Biochemist: A tyrosine sits on a target helix, among aliphatic and polar side chains. What protein is this, and what faces it?

Structural biologist: It is a thioesterase domain-containing protein from Chironomini midges, faced by a 63-residue minibinder. Every structure and binding outcome here is computed, not measured.

Biochemist: The target sequence is: MSAKKGFELLKNISVYLKNTETYDRVLSSLKFIDGGDGKATAELTLKPEHLNKMGGLHGGLSSTIVDSVTTFALMTKDIENIRSGVSVDLHLTFLKGAKENDEILIQANTIRCGRTLAFLECEIRNKKDNSLLVKGAHTKFVGQN

The starting binder is: MSEFESEETRKRKLKEAEKMLKALVKEIYKEAKENGNDNKEEIEEAIPFAAIFVKKMFLQPRR

This is the structural model for those sequences.
């Protein structure tokens, strides 16, 4: 079942995030709770390393979350031919802050994946009240050559 | 040009791939044990998938 394989891919990504020494390790605490078929849903509890100097969710981390989690969602679209692509455009609207120990819900979706371009979207919400914190859009080049 | 990666970079990528594959196999067995000892078919499917993942993440050239 391709949906089961898609979520298995996200579990492998979680192991990668926990074991990498690259910049991606800033996402080591992500927990995937659902995904596959071009979608990924994850949670993150905000700790000091995720915060800006004002004590809120760091905008750079939000950008990294949208960039990476939409890419993970895209990777679940075709398990037999996994594509991650190269970013062409990344756009975030920052709507509301979140504080230490808040749990954020990250929902990423593949809007369309053609031969050359993939169009991805992401929302980050606070779990306690379902308020929208960040709305993101990500366009990736997925063509070959 | 891109083919002439430094020997140091190539060795680092291979070492990271080995480390990741070991971590994935360990997690596959841990999860199988938590779900029951009779998950041999799930393990046999998960290990090749983990290898494909490691190849894609660490051993594929950039576009």

Hypothetically, would Leu24Gln/Lys56His make this binder worse or better?

Structural biologist: Better, by prediction, so it becomes the incumbent, the design each new round builds on. On binder helix 1, Gln24 keeps leucine's contact with target Asn12 and Val15 and adds hydrogen bonds to Asn12's side chain and backbone. On helix 2, Lys56 only rested against target Ile82, whereas His56 also touches Arg83 and hydrogen-bonds to Ser84 and the Ile82 backbone. Both plausibly help, but their shares are unknown.

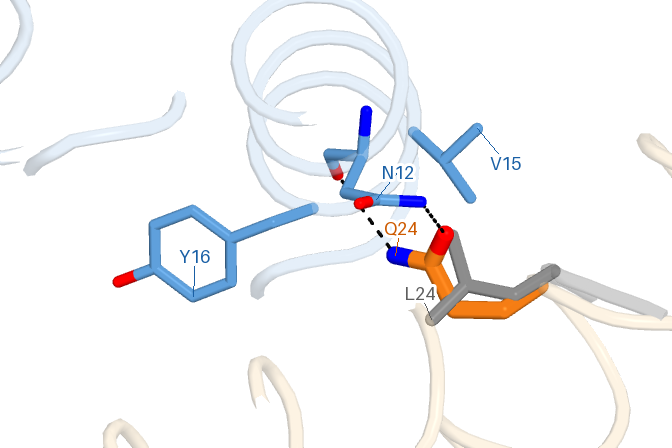
Leu24Gln near target Asn12, Val15 and Tyr16, with the old side chain gray, the new one orange and target residues blue. Each close-up shows one of several predicted models, with close polar atoms joined by dashes; the text follows the consensus of the predictions, so the two can differ.

Biochemist: Determine whether binding rises after Lys13Arg/Gln24Ala.

Structural biologist: No, predicted binding falls. Binder position 13 has no stable target contact either way, while Ala24 loses the hydrogen bonds and only grazes target Asn12 and Val15. Losing the amide is the likelier cause.

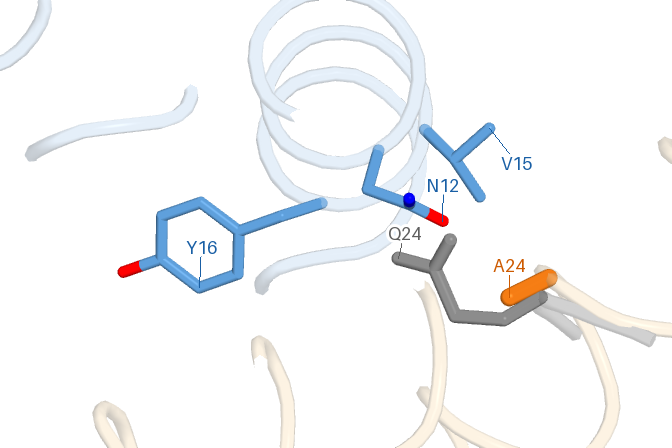
Gln24Ala near target Asn12, Val15 and Tyr16.

Biochemist: Classify Glu27Ile/His56Met as affinity-enhancing, affinity-reducing or neutral.

Structural biologist: Strongly affinity-reducing in the prediction, which yields no reliable complex. Binder Glu27 lay against target Val15, and His56 held the loop from Ile82 to Ser84. Methionine cannot reproduce histidine's hydrogen bonds, but either mutation could be responsible.

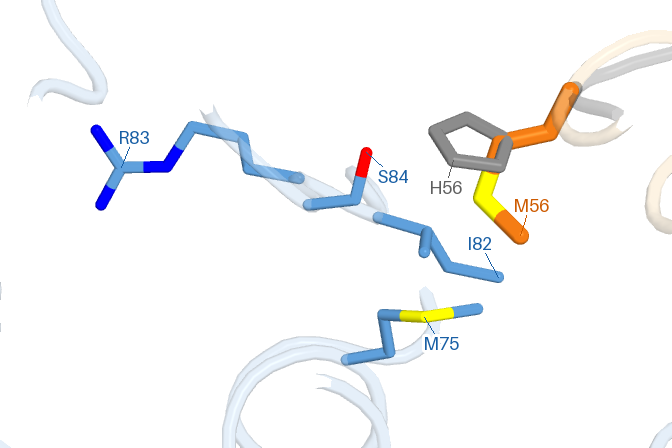
His56Met near target Met75, Ile82, Arg83 and Ser84.

Biochemist: Would Arg63Asn make the binder worse or better?

Structural biologist: Neither, as modelled, so the incumbent stays. The binder's last residue brushes target Asn145 as arginine and Val86 as asparagine, apparently contributing little.

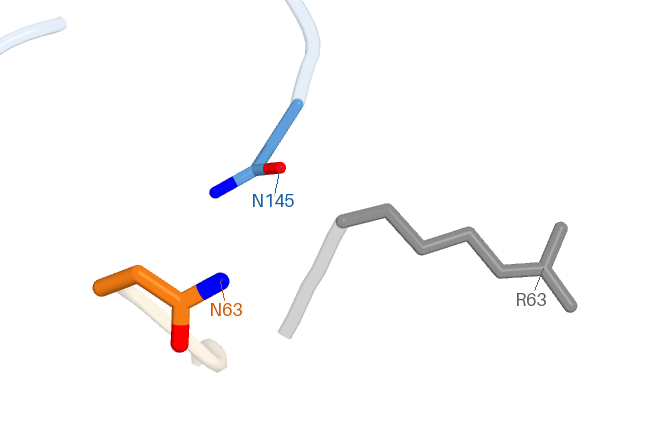
Arg63Asn with target Asn145, the old binder superimposed on the new pose.

Biochemist: Does binding rise after Glu31Val?

Structural biologist: No, it is predicted to fall. Binder Glu31 forms a salt bridge with target Lys11, while the short, uncharged valine makes no lasting contact. Binder Ile52 and Phe53 also lose touch with target Ile82 and Met75, respectively. The charge pair seems worth keeping.

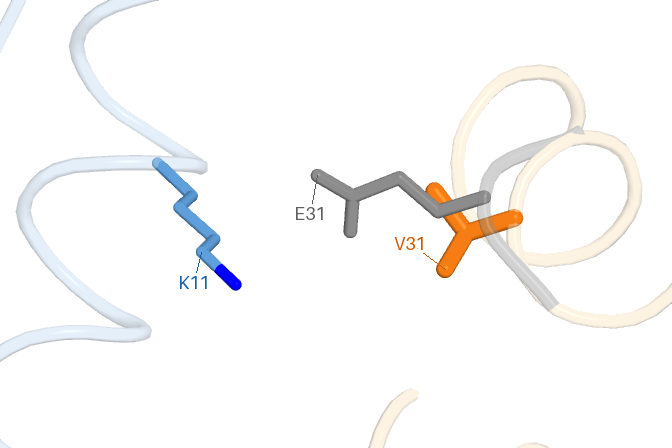
Glu31Val near target Lys11.

Biochemist: How would you classify Phe53Ile?

Structural biologist: Sharply affinity-reducing by computation, with no trustworthy placement of the binder. Its Phe53 nestles among target Leu9, Asn12, Ile13, Tyr16 and Met75. Isoleucine is hydrophobic too, but presumably lacks the reach and flat face to fill that space.

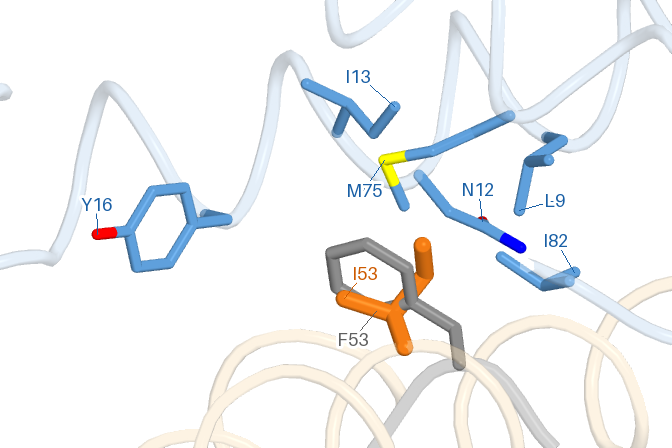
Phe53Ile near target Leu9, Asn12, Ile13, Tyr16, Met75 and Ile82.

Biochemist: Would Phe58Leu be worse or better?

Structural biologist: Neither, the prediction says, and it is not kept. Binder Phe58 leans on target Tyr16, which leucine hardly reaches. Other contacts come and go, with binder Met57 gaining target Met75 as Phe53 loses it. The ring at 58 looks dispensable.

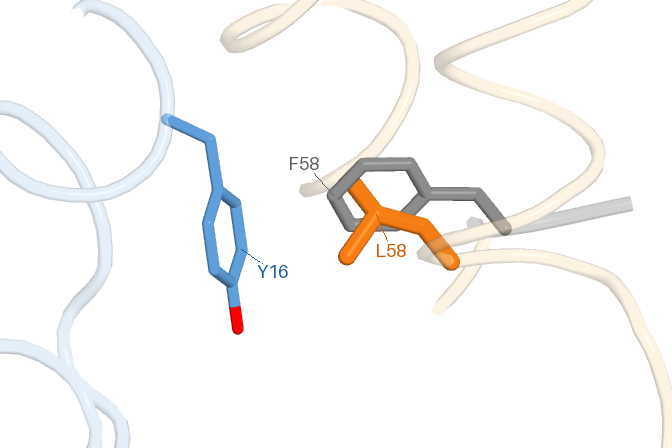
Phe58Leu near target Tyr16.

Biochemist: Determine whether binding rises after Phe49Ile.

Structural biologist: Yes, predicted binding rises, making this the incumbent. Phe49, on binder helix 2, touched target Lys5 and Ile79. Ile49 lies against Lys5, Glu8 and Leu9, and binder Ala46 now meets Glu8 too. The smaller branched side chain may let the helices settle together.

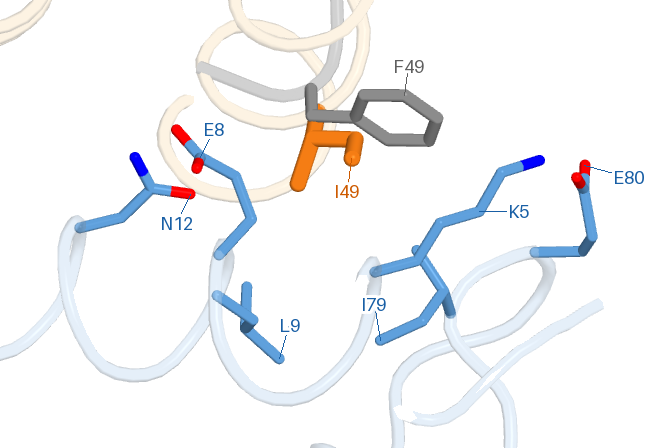
Phe49Ile near target Lys5, Glu8, Leu9, Asn12, Ile79 and Glu80.

Biochemist: Classify Ile52Arg/Phe58Tyr.

Structural biologist: Neutral in the model, so the incumbent stands. Binder Arg52 trades isoleucine's contact with target Ile82 for a salt bridge to Glu80 and a hydrogen bond to the Ile79 backbone. Tyr58 meets target Tyr16 as phenylalanine did. The new polar contacts may merely repay the lost hydrophobic one.

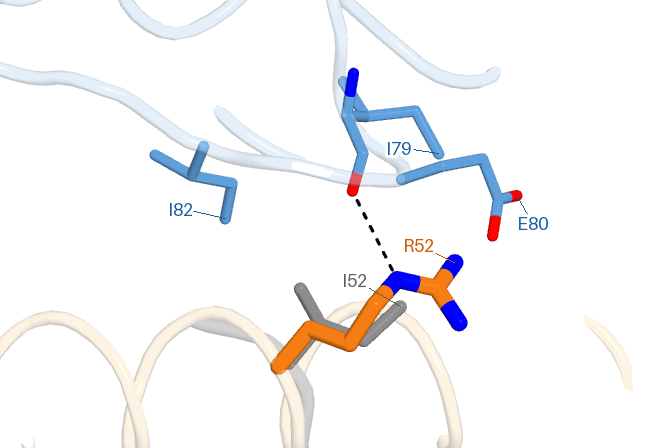
Ile52Arg near target Ile79, Glu80 and Ile82.

Biochemist: Hypothetically, is Ile49Asn worse or better?

Structural biologist: Worse, by prediction. Binder Asn49 hydrogen-bonds to target Glu8 but gives up Lys5 and Leu9. Binder Ala46 leaves Glu8, and Glu45 loses a salt bridge to target Lys4. A hydrogen bond seems poor compensation for nonpolar packing here.

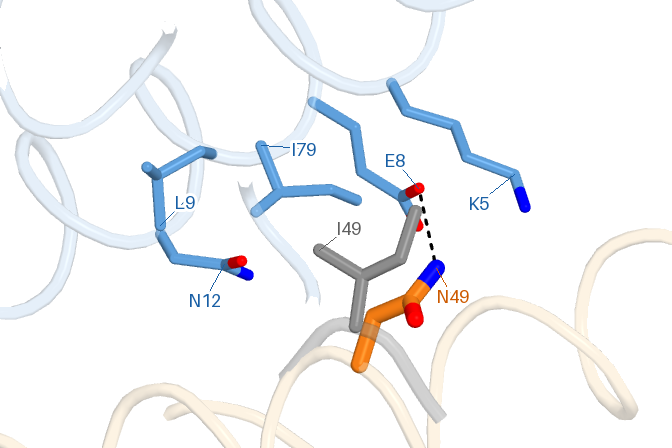
Ile49Asn near target Lys5, Glu8, Leu9, Asn12 and Ile79.

Biochemist: Does Glu27Ala raise binding?

Structural biologist: No, computed binding stays flat, and the binder keeps Glu27. Alanine only skims target Val15, where glutamate rested, so that contact appears minor. This shifts suspicion toward His56Met in the earlier pair, although isoleucine at 27 could cause its own trouble.

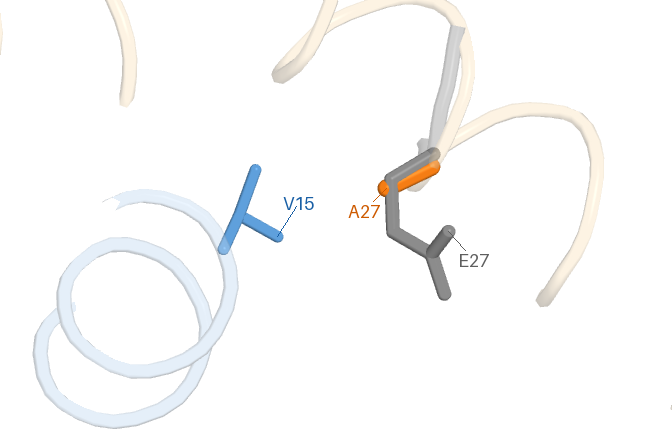
Glu27Ala near target Val15.

Biochemist: Which class does Phe53Met fall into?

Structural biologist: Affinity-reducing, by a large predicted margin. Binder Met53 retains target Leu9 and Asn12 but loses Ile13, Tyr16 and Met75. Gln24's hydrogen bond to the Asn12 side chain and His56's to the Ile82 backbone also disappear, suggesting that the ring seats the wider interface.

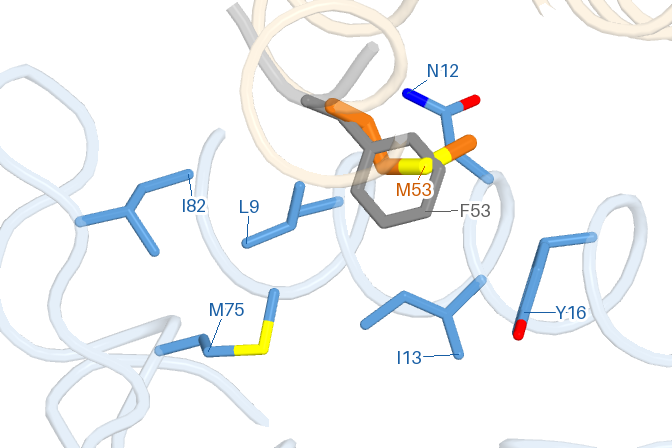
Phe53Met near target Leu9, Asn12, Ile13, Tyr16, Met75 and Ile82.

Biochemist: Would Ala23Leu/Pro48Thr make the binder worse or better?

Structural biologist: Better, as predicted, and both join the incumbent. On binder helix 1, Ala23 scarcely reached target Val15 and Asn19, whereas Leu23 sits against Asn19. Position 48 has no stable target contact either way, but removing proline may regularize helix 2. There, Glu45 switches its salt bridge from target Lys4 to Lys5, and Glu42 takes up Lys4. Neither mutation can be credited alone.

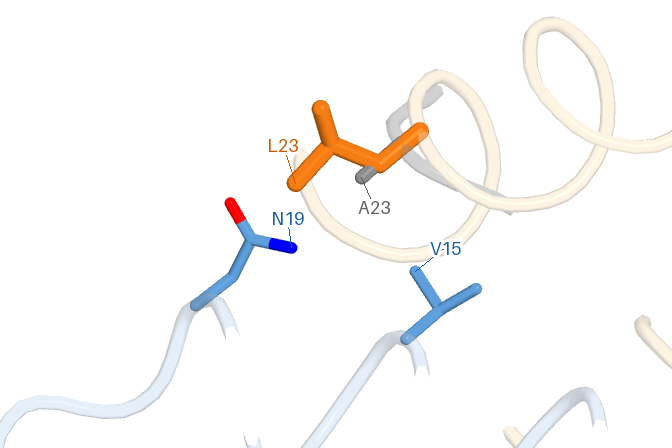
Ala23Leu near target Val15 and Asn19.

Biochemist: Determine whether binding rises after Lys13Arg/Ile52Arg.

Structural biologist: No, it stays flat in the prediction, and neither is kept. Binder position 13 remains off the interface, and Arg52 again swaps target Ile82 for a salt bridge with Glu80. Binder Glu31 also comes near the like-charged target Glu8. Tolerance of Arg13 supports blaming Gln24Ala earlier.

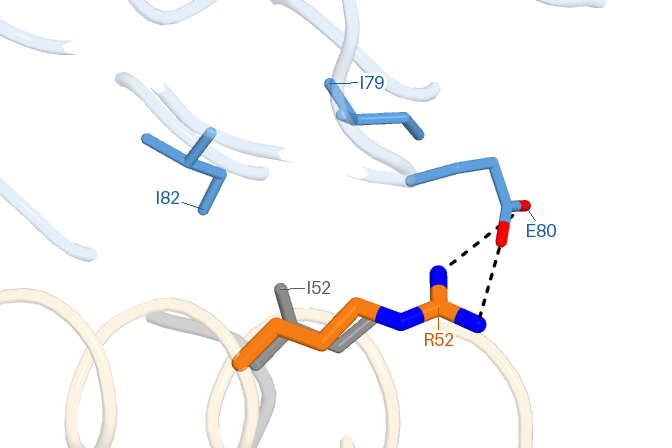
Ile52Arg near target Ile79, Glu80 and Ile82.

Biochemist: Classify Glu31Pro/Phe53Tyr.

Structural biologist: Heavily affinity-reducing, as modelled. Binder Pro31 loses the salt bridge to target Lys11 and could distort helix 1. Tyr53 keeps phenylalanine's neighbors, though burying its hydroxyl might be costly. The contacts alone don't explain so large a drop or separate the mutations.

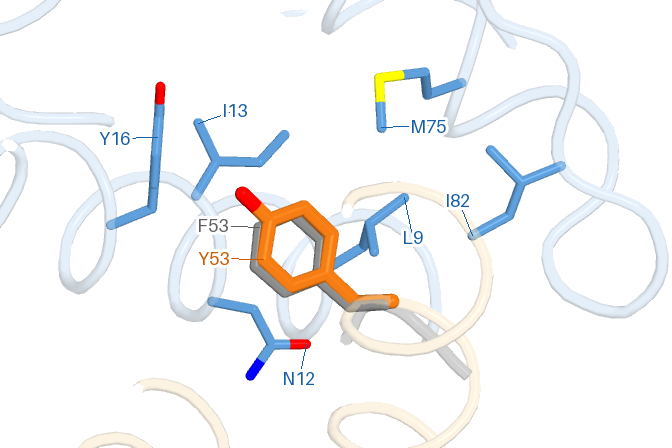
Phe53Tyr near target Leu9, Asn12, Ile13, Tyr16, Met75 and Ile82.

Biochemist: Would Ser2Phe/Phe58Tyr be worse or better?

Structural biologist: Neither, by computation, so the incumbent holds. Binder position 2 engages the target in neither form, and Tyr58 preserves the contact with target Tyr16, its hydroxyl adding nothing evident.

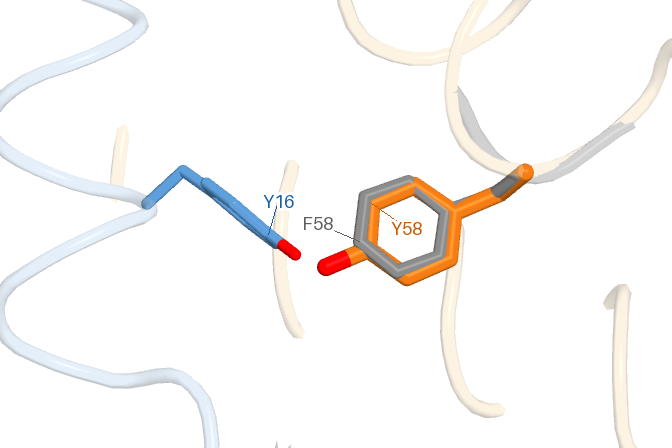
Phe58Tyr near target Tyr16.

Biochemist: Does binding rise after Glu41Asp/Ile52Arg?

Structural biologist: No, predicted binding stays level, and the pair is dropped. Neither acid at binder position 41 holds on to the target, and Arg52 once more exchanges target Ile82 for Glu80, apparently an even trade.

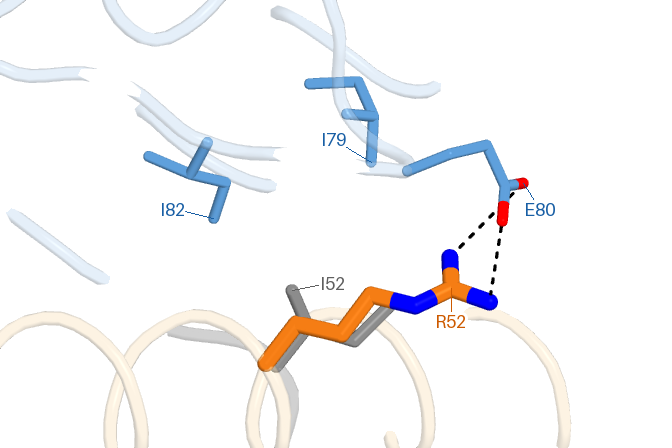
Ile52Arg near target Ile79, Glu80 and Ile82.

Biochemist: Which design is best overall?

Structural biologist: The one carrying Ala23Leu/Leu24Gln/Pro48Thr/Phe49Ile/Lys56His. It has a confidently modelled interface and is predicted to bind far better than the start.

Its sequence is: MSEFESEETRKRKLKEAEKMLKLQVKEIYKEAKENGNDNKEEIEEAITIAAIFVKHMFLQPRR

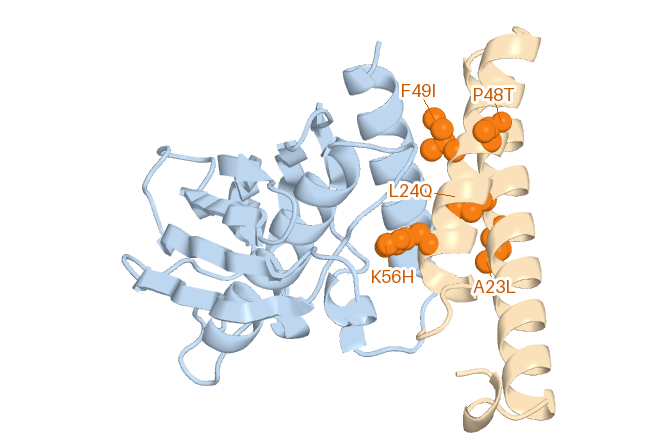
The final complex, with the target pale blue, the binder pale orange and side chains that differ from the start as orange spheres.

Biochemist: What does this target want from a binder?

Structural biologist: The predictions favor phenylalanine at binder position 53, among target Leu9, Ile13, Tyr16 and Met75, and a compact hydrophobic side chain at 49 against Leu9. Around that core they favor hydrogen bonding, from Gln24 to target Asn12 and from His56 to the Ile82–Ser84 loop. They also favor acids facing the target's lysines, notably Glu31 opposite Lys11, and Leu23 together with Thr48. Binder positions 27, 52, 58 and 63 tolerate some change. They disfavor aliphatic replacements at 53, asparagine at 49, removing the charge at 31 and, less certainly because those mutations came in pairs, giving up the hydrogen bonds at 24 or 56.